The target was a DUF371 domain-containing protein from Ignisphaera aggregans. The site lay mostly on its beta strands, including one near the N-terminus, with loops and helix residues around the rim. The binder was a nanobody of 114 residues, numbered sequentially along the chain rather than by an antibody scheme. Every structure and outcome here was computed, and no affinity was measured.

Target sequence: MPQQIHVEAYERLTARGHENIRALHRTTFELTKDSDVAIQGDCILGVKLDRAVADLSQEFRSAIKRDTAIVIIVLEVENLSDVVLARGSSRLTLEDHRRVVVRRSRFVGGETLAIESNKAARDIDRRLIEKLRSRDAEILVHIYVLDLGDVSTPTGLEGINLVKKL

Starting nanobody sequence: QVQLQESGGGLVQAGGSLRLSCAASGSSFSLYTVGWYRQAPGKQREFVAISNQALLAAAGSVKGRFTISRDNAKNTVYLQMNSLEPEDTAVYYCNVLYRITDYWGQGTQVTVSA

Folding the sequences together gives this model.
């Protein structure tokens, strides 16, 4: 049976695909409330996002704004999924009302959800990206926040190892 | 349309156990994200546990006491609740997310007496 992980917080976002999604950006990926893919949009994975970083619950904001926060992001399109590992940070502001951005670097802007990501747009499973090249496509984004204290126990370490094997 | 039915609630003494069930219609159940949320009177609905294609997860507040499981053959997700406390008293709701649409059950009352 798959093991249950314990999380400090969970959030779920939904967005749609677009014909112009390329997902070639080397350092970030993004979801946006905008309905079109703009010129700079090679980081875009989804449009018509339902909730941006400013819309996340107080509980989630408290959990992810910690230097000890570990962030697991599961992207689902139909029966395909991809898993992203990243970090929270006490520097996160979560103030942008239109976007969610995940970064490989440690840079923080008002739109930044997570930093030190193991994946940017170009690293997302290309089969998943191909399905997102339609306005009818739908992407679910599951965001789990854990704390380093949680992973220092045998149970917490097992959960992280299971996610890495996905 | 996805139809949901929660069951398994009731009155239980502190320290006791209950198992909630969420049965959902549809042939695509394996693609459903199914979760449990709860709402006590006067409070906001809060996350309890979630099952999606990749992970089973539960809130830290119920660590070691609640376990979520999924049986795709029966189109059912379970929430096993052990070591119940009066603070667990709430209406428990099953939520199904399929594609981008949320479906909510009617709720099942759990009452934990001291």
């Amino acid at each position: 049976m798959p093991q249950q992980i314990h999380v400090e917080a969970y959030e779920r976002l939904t967005a749609r695909g677009h014909e112009n999604i390329r997902a070639l950006h080397r350092t970030t990926f993004e979801l946006t409330k905008d309905s079109d893919v703009a010129i700079q949009g090679d980081c875009i994975l989804g449009v018509k996002l339902d909730r941006a970083v400013a819309d996340l619950s107080q509980e989630f904001r408290s959990a992810i704004k910690r230097d000890t926060a570990i962030v697991i992001i599961v992207l689902e399109v139909e029966n395909l999924s991809d898993v992203v590992l990243a970090r929270g940070s006490s520097r996160l502001t979560l103030e942008d009302h239109r976007r969610v951005v995940v970064r490989r670097s440690r840079f923080v802007g008002g739109e930044t959800l997570a930093i030190e990501s193991n994946k940017a747009a170009r690293d997302i499973d290309r089969r998943l990206i191909e399905k997102l090249r339609s306005r009818d496509a739908e992407i679910l984004v599951h965001i789990y926040v854990l704390d380093l204290g949680d992973v220092s126990t045998p149970t917490g370490l097992e959960g992280i190892n299971l996610v890495k094997k996905l | 349309q996805v139809q949901l039915q929660e069951s398994g609630g009731g009155l239980v003494q502190a320290g006791g156990s209950l198992r909630l069930s969420c049965a959902a219609s549809g042939s695509s159940f394996s693609l459903y994200t199914v979760g449990w949320y709860r709402q006590a009177p006067g409070k906001q609905r809060e996350f309890v546990a979630i099952s999606n294609q990749a992970l089973l997860a539960a809130a830290g507040s119920v660590k070691g006491r609640f376990t979520i499981s999924r049986d795709n053959a029966k189109n059912t997700v379970y929430l096993q609740m052990n070591s119940l406390e009066p603070e667990d008293t709430a209406v428990y709701y099953c939520n199904v997310l399929y594609r981008i649409t949320d479906y909510w059950g009617q709720g099942t009352q759990v009452t934990v007496s001291a």

In the starting model, the binder's CDR2 and adjoining framework paired backbone to backbone with target I5 and V7, while CDR3 lay against target R12, T14, E138 and L140. Each candidate was made from the running best and compared with it, beginning with this design.

The first candidate changed L to I at position 55 in CDR2, where the leucine packed against target Y144 and V163. Under this mutation, predicted affinity went down. The isoleucine kept those neighbours and also touched target I5 and V74, so lost contacts did not explain the drop. Its branch close to the backbone may have suited this hydrophobic pocket less well.

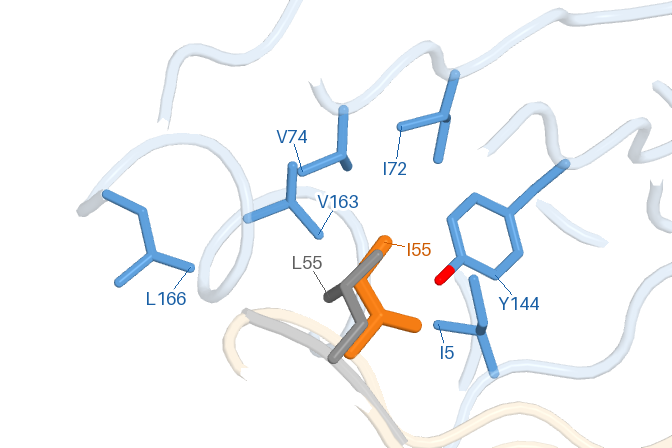
L to I at binder position 55 near target I5, V74, Y144 and V163, with the old side chain gray, the new one orange and target residues blue. Throughout, dashed lines are the polar contacts of just the one model drawn; only those that persist from model to model count as bonds in the text.

Next came N to D at position 52 in CDR2, where the asparagine hydrogen-bonded to target H142 and Y144. With aspartate installed, the nanobody was predicted to be a superior binder, and it became the running best. D52 kept the bond to Y144 and still packed on H142, which now hydrogen-bonded to binder T33 instead. Binder L55 lost its contact with target V163. The rearranged bonding around the histidine may have outweighed the cost of placing a negative charge near target E76.

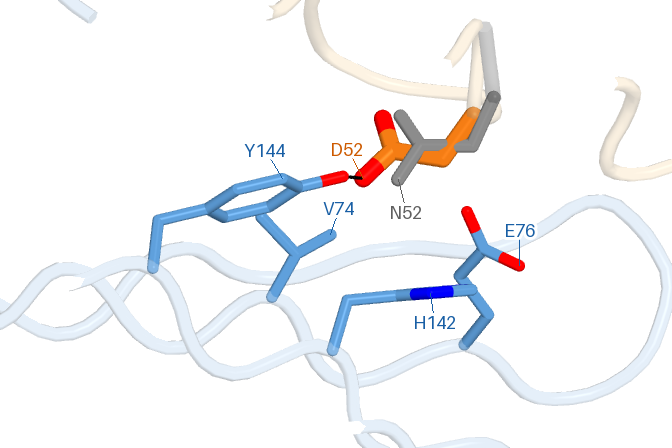
N to D at binder position 52, with target V74, E76, H142 and Y144.

In CDR3, R to Y at position 99 replaced an arginine that formed a salt bridge with target E138. The computed bottom line was poorer binding. The tyrosine packed against target E78 and E138, but offered no charge to complement them. This acidic spot probably favored a flexible, positive side chain over a neutral ring.

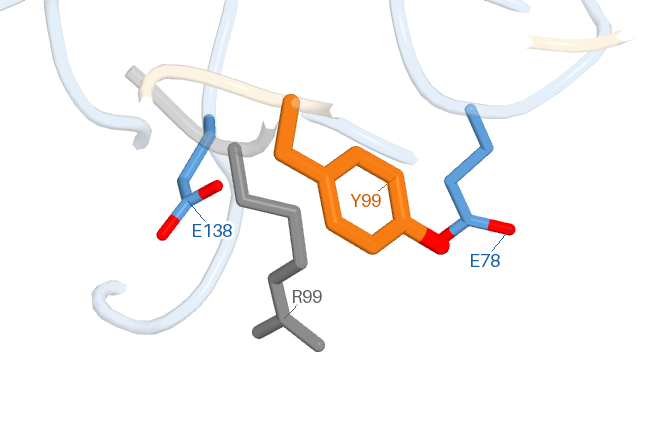
R to Y at binder position 99, with target E78 and E138.

The following candidate changed L to Y at position 56. The leucine rested on target Q4, and its backbone hydrogen-bonded to that of target I5. This variant was expected to bind the target worse. The tyrosine preserved those interactions and touched target P2, but the bond from binder T33 to target H142 disappeared. A rigid ring here may have shifted the binder enough to disturb another part of the interface.

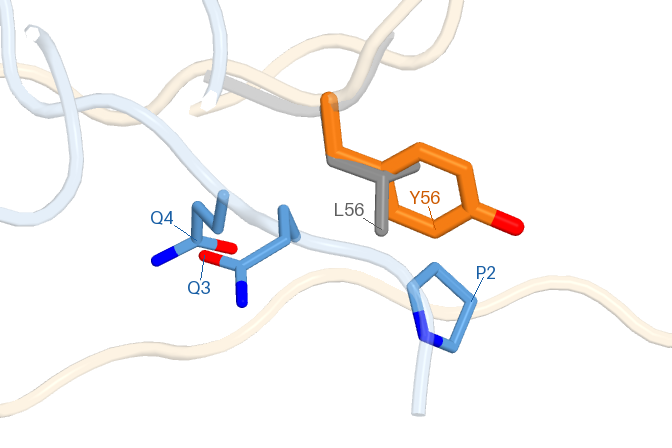
L to Y at binder position 56, with target P2, Q3 and Q4.

At position 97 in CDR3, L to I altered a residue that packed on target R12 and L140. Under this swap, predicted affinity held steady. The isoleucine touched the same residues, although binder N95 lost its hydrogen bond to R12. Either aliphatic shape seemed able to cover this patch, and the running best was kept.

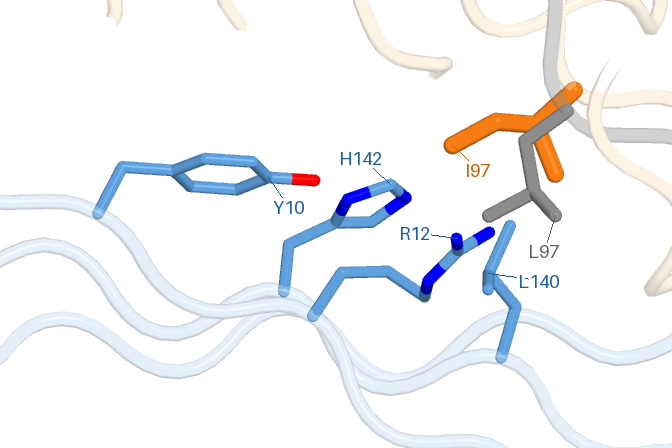
L to I at binder position 97, with target Y10, R12, L140 and H142.

One candidate combined T to V at position 33 in CDR1 with L to M at position 55. The threonine packed on and hydrogen-bonded to target H142, while the leucine now sat against target I5, V74 and Y144. With both installed, the model indicated a far inferior binder. It found no reliable binding arrangement, leaving no new contacts to interpret. Valine lacks threonine's hydroxyl, and methionine is longer and more flexible than leucine, so either could have been responsible.

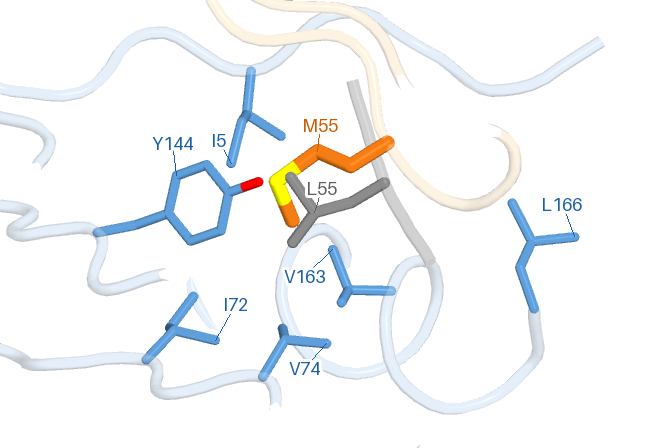
L to M at binder position 55, with target I5, I72, V74, Y144, V163 and L166.

Another changed I to H at position 100, where the isoleucine packed on target T14 and E138. In the prediction, binding was essentially unaffected. The histidine kept those neighbours, added target A15 and L140, and hydrogen-bonded to the backbone of target A15 and I139. Polar groups give up bonds to water when they enter an interface, which may explain why the extra contacts brought no clear gain.

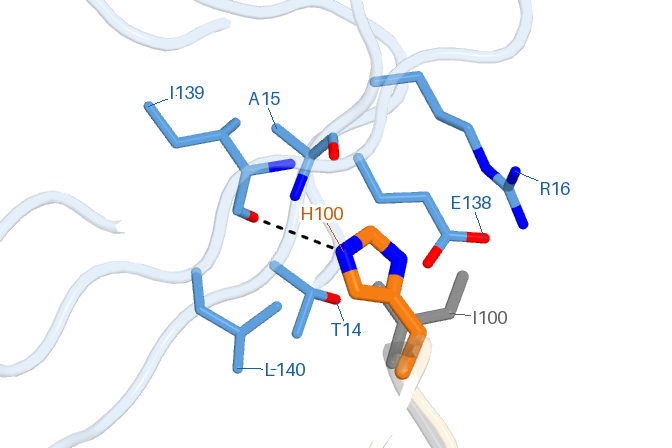
I to H at binder position 100, with target T14, A15, R16, E138, I139 and L140.

Then Q to K at position 53 was paired with L to Y at position 56. The glutamine packed on target E76 and N79 and hydrogen-bonded to the backbone of target E78, while its own backbone bonded to E76. The leucine lay along target Q4 and I5. This variant was predicted to bind worse. The lysine made a salt bridge with E76 but gave up E78 and N79, and the tyrosine again touched target P2. Binder T33 lost its bond to target H142, and binder L55 slipped off target V74. Since the tyrosine had been unfavorable alone, the lysine could not be blamed, though it evidently provided no rescue.

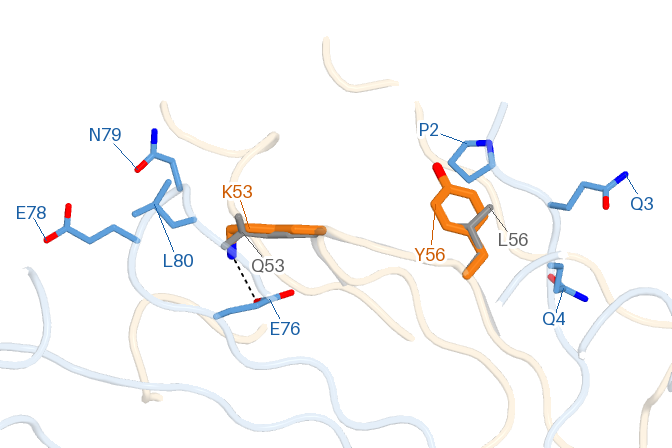
Q to K at binder position 53 and L to Y at 56, with target P2, Q4, E76, E78 and N79.

A related candidate joined Q to R at position 53 with L to I at position 55, replacing the glutamine beside target E76, E78 and N79 and the leucine against target I5, V74 and Y144. Under these mutations, modelled affinity fell. The arginine formed a salt bridge with E76 but lost the glutamine's other interactions, and the isoleucine lay against target Y144, V163 and L166. Binder K63 gained a salt bridge to target D150, while binder L31, T33 and I50 each lost an interaction. The binder appeared to have shifted, but isoleucine had already fared worse alone, so the arginine's share was unclear.

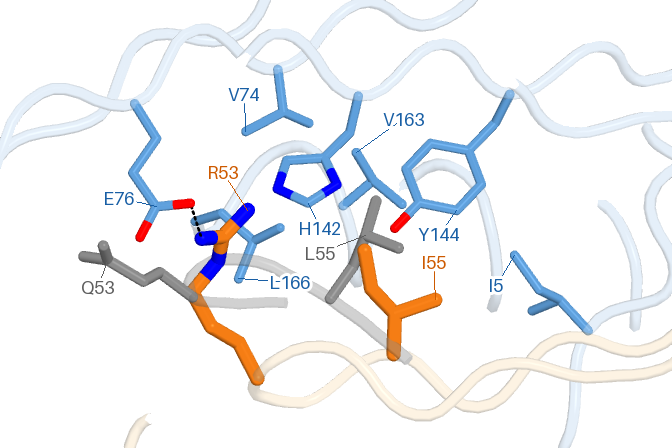
Q to R at binder position 53 and L to I at 55, with target I5, V74, E76, Y144, V163 and L166.

Position 55 was then changed from L to E, again removing the leucine that packed on target I5, V74 and Y144. With glutamate installed, the nanobody was expected to be a much weaker binder. The model could not place it on the target with confidence. Burying a charge among hydrophobic side chains is costly, which was the likely reason.

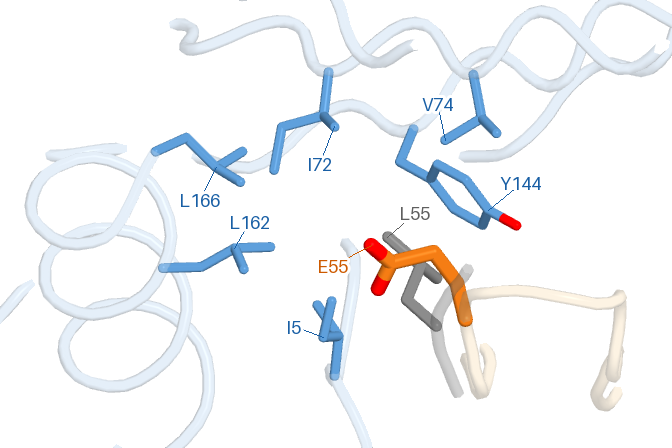
L to E at binder position 55, with target I5, I72, V74, Y144, L162 and L166.

Back in CDR3, R to K at position 99 replaced the arginine salt-bridged to target E138. The predicted result was much the same binding. The lysine only grazed E138, so a close salt bridge seemed dispensable. Taken with the tyrosine result, this suggested that a flexible positive residue near the acidic patch was enough.

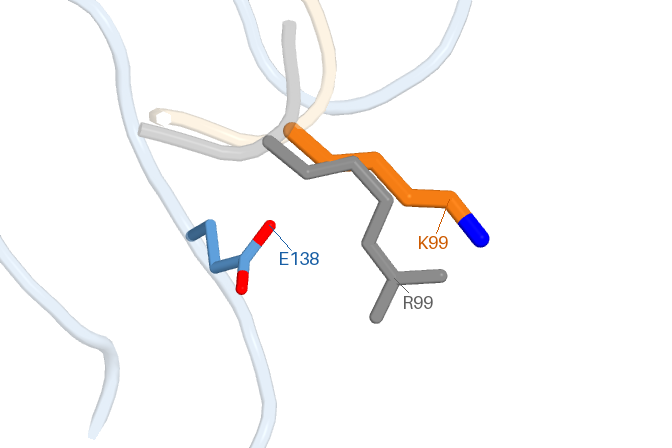
R to K at binder position 99, with target E138.

Nearby, D to E at position 102 lengthened an acidic residue that formed a salt bridge with target R12. This variant was computed to bind about as well as the running best, and was not kept. The glutamate made the same bridge, presumably because the flexible arginine could accommodate either length.

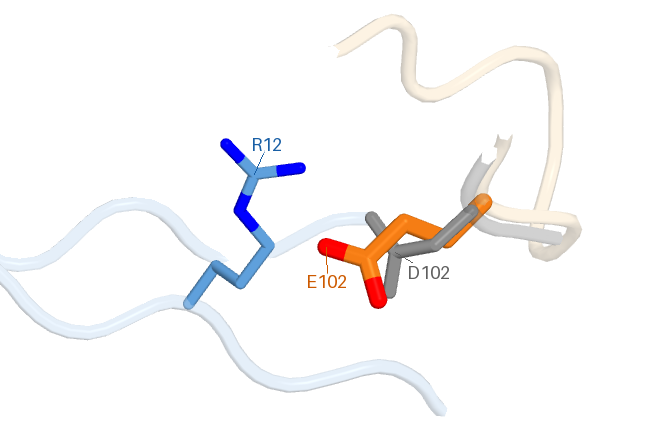
D to E at binder position 102, with target R12.

That D to E mutation at position 102 was then combined with L to V at position 97. The aspartate paired with target R12, and the leucine packed on target R12 and L140. Under the pair, predicted affinity went up, and the candidate became the running best, carrying both mutations alongside D52. V97 and E102 had the same partners as their predecessors, so the contacts did not explain the gain. Glutamate alone had been neutral, which pointed to the valine or to the combination. Perhaps a smaller neighbour let R12 settle more comfortably, but valine was never tried alone.

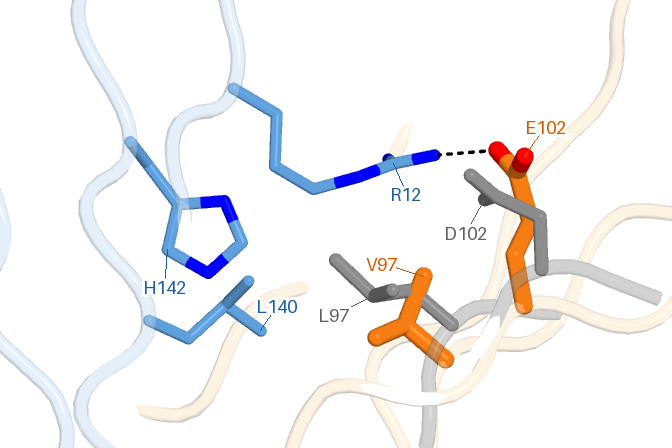
L to V at binder position 97 and D to E at 102, with target R12, L140 and H142.

The next candidate changed T to Q at position 33, where the threonine packed on and hydrogen-bonded to target H142. With glutamine installed, the model predicted a far poorer binder. The glutamine still touched the histidine but made no hydrogen bond to it. The starting design had also lacked that bond, so the longer side chain may have fitted badly as well. This position seemed to call for a short polar residue.

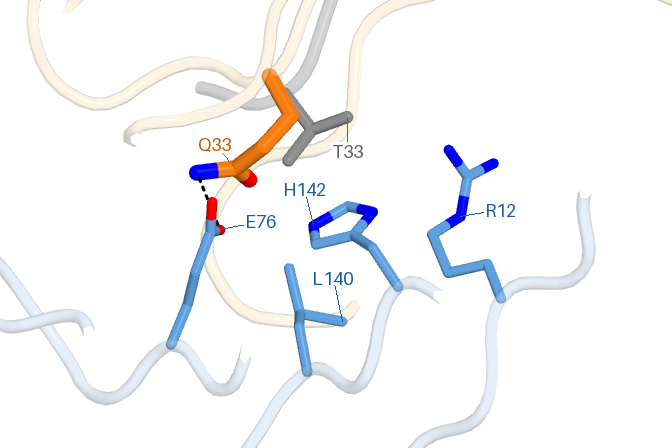
T to Q at binder position 33, with target R12, E76, L140 and H142.

At position 100, I to V shortened the side chain lying on target T14 and E138. The computed outcome was binding left about unchanged. The valine kept both contacts, and binder K63 picked up one with target T155. Together with the histidine result, this suggested a tolerant position.

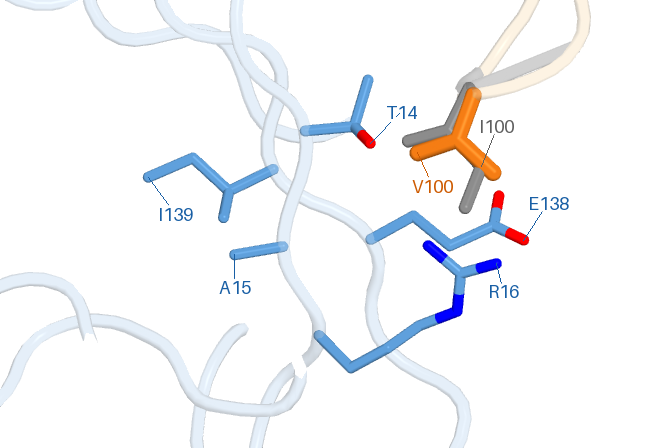
I to V at binder position 100, with target T14, A15, R16, E138 and I139.

Another candidate changed L to M at position 56, where the leucine now packed on target P2 and Q4 and paired its backbone with target I5. This variant was expected to bind about the same. The methionine reproduced all of those interactions. Unlike tyrosine, its flexible chain could probably adapt to the target's N-terminus without displacing the binder.

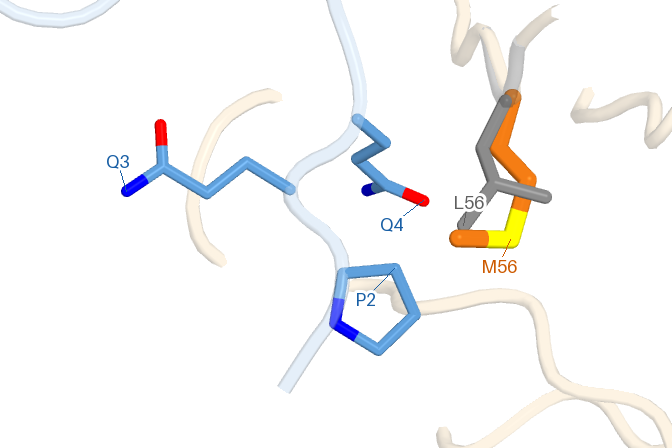
L to M at binder position 56, with target P2, Q3 and Q4.

At position 54, A to W replaced a small side chain resting on target V74. Under this mutation, predicted affinity declined. The tryptophan touched target V74, E76, S81 and L166, and binder L55 regained target V163. However, binder T33 lost its bond to target H142, and binder Q53 bonded to E76 through its side chain instead of its backbone. The large ring probably gained its contacts by pushing CDR2 out of position.

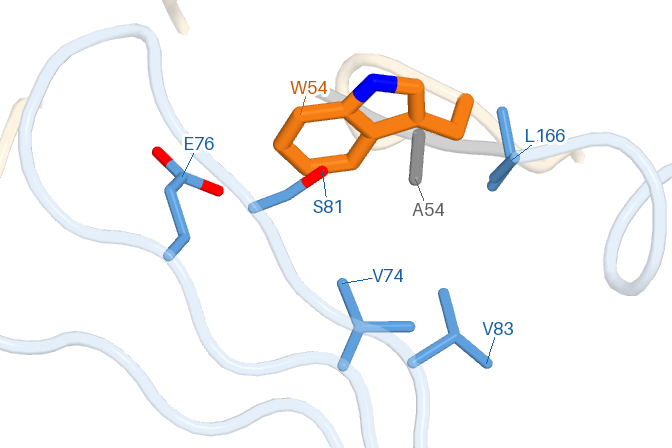
A to W at binder position 54, with target V74, E76, S81, V83 and L166.

L to F at position 56 was tried together with E to Y at position 102. The leucine lay along target P2, Q4 and I5, and the glutamate was salt-bridged to target R12. With both installed, the nanobody was predicted to be a far inferior binder. The phenylalanine kept the leucine's contacts, while the tyrosine packed on target R12 and T14 without a salt bridge. Binder Y37 and I100 gained contacts with target R12 and R16 respectively, but binder T33 again lost its bond to target H142. Both the ring at 56 and the missing charge at 102 may have contributed, and their effects could not be separated.

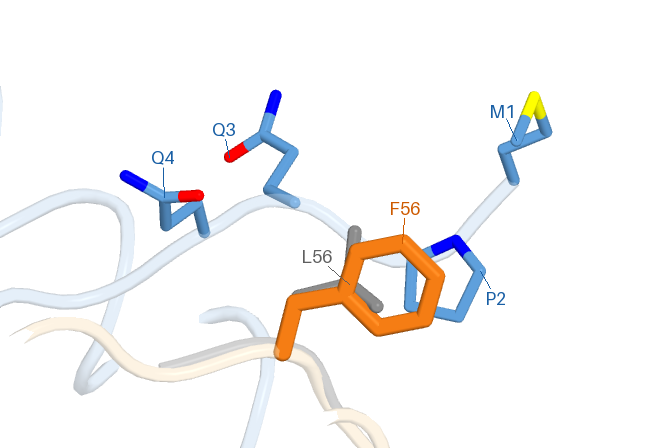
L to F at binder position 56, with target M1, P2, Q3 and Q4.

The best design overall carried N to D at position 52, L to V at position 97 and D to E at position 102. It was predicted to bind better than the start, with a confidently modelled interface.

Final nanobody sequence: QVQLQESGGGLVQAGGSLRLSCAASGSSFSLYTVGWYRQAPGKQREFVAISDQALLAAAGSVKGRFTISRDNAKNTVYLQMNSLEPEDTAVYYCNVVYRITEYWGQGTQVTVSA

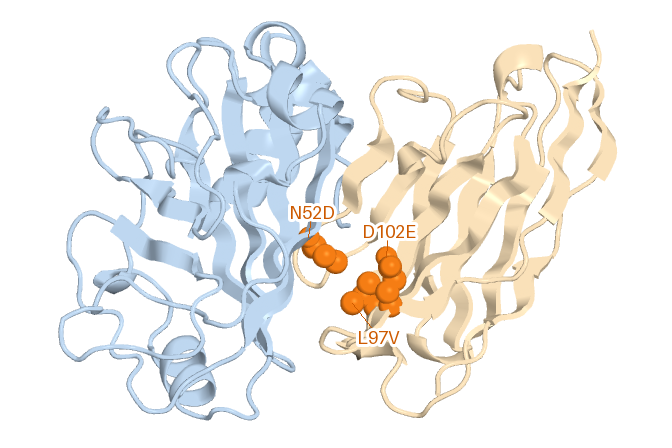
The whole final complex, with the target pale blue, the binder pale orange and the side chains that differ from the start as orange spheres.

For this target, the predictions favored a binder with leucine at 55 in the hydrophobic pocket of target I5, V74 and Y144, and with a short threonine at 33 and aspartate at 52 around target H142 and Y144. Against target R12, they favored valine at 97 together with glutamate at 102. Binder position 99 accepted arginine or lysine near target E138, position 56 accepted leucine or methionine, and position 100 was forgiving. Backbone pairing from binder 56, 58 and 60 to target I5 and V7, and packing by binder F47 and I50 on target Y10, also carried the modelled interface, though their importance was not tested directly.

The predictions disfavored charge or beta branching at binder position 55, a longer side chain at 33, and aromatic rings at 54, 56 and 99. Positive residues at 53 and tyrosine at 102 appeared only in unfavorable combinations, so the evidence against them was weaker. Throughout, extra contacts alone did not raise predicted affinity, and side chains that left the bonding around target H142 intact generally fared better.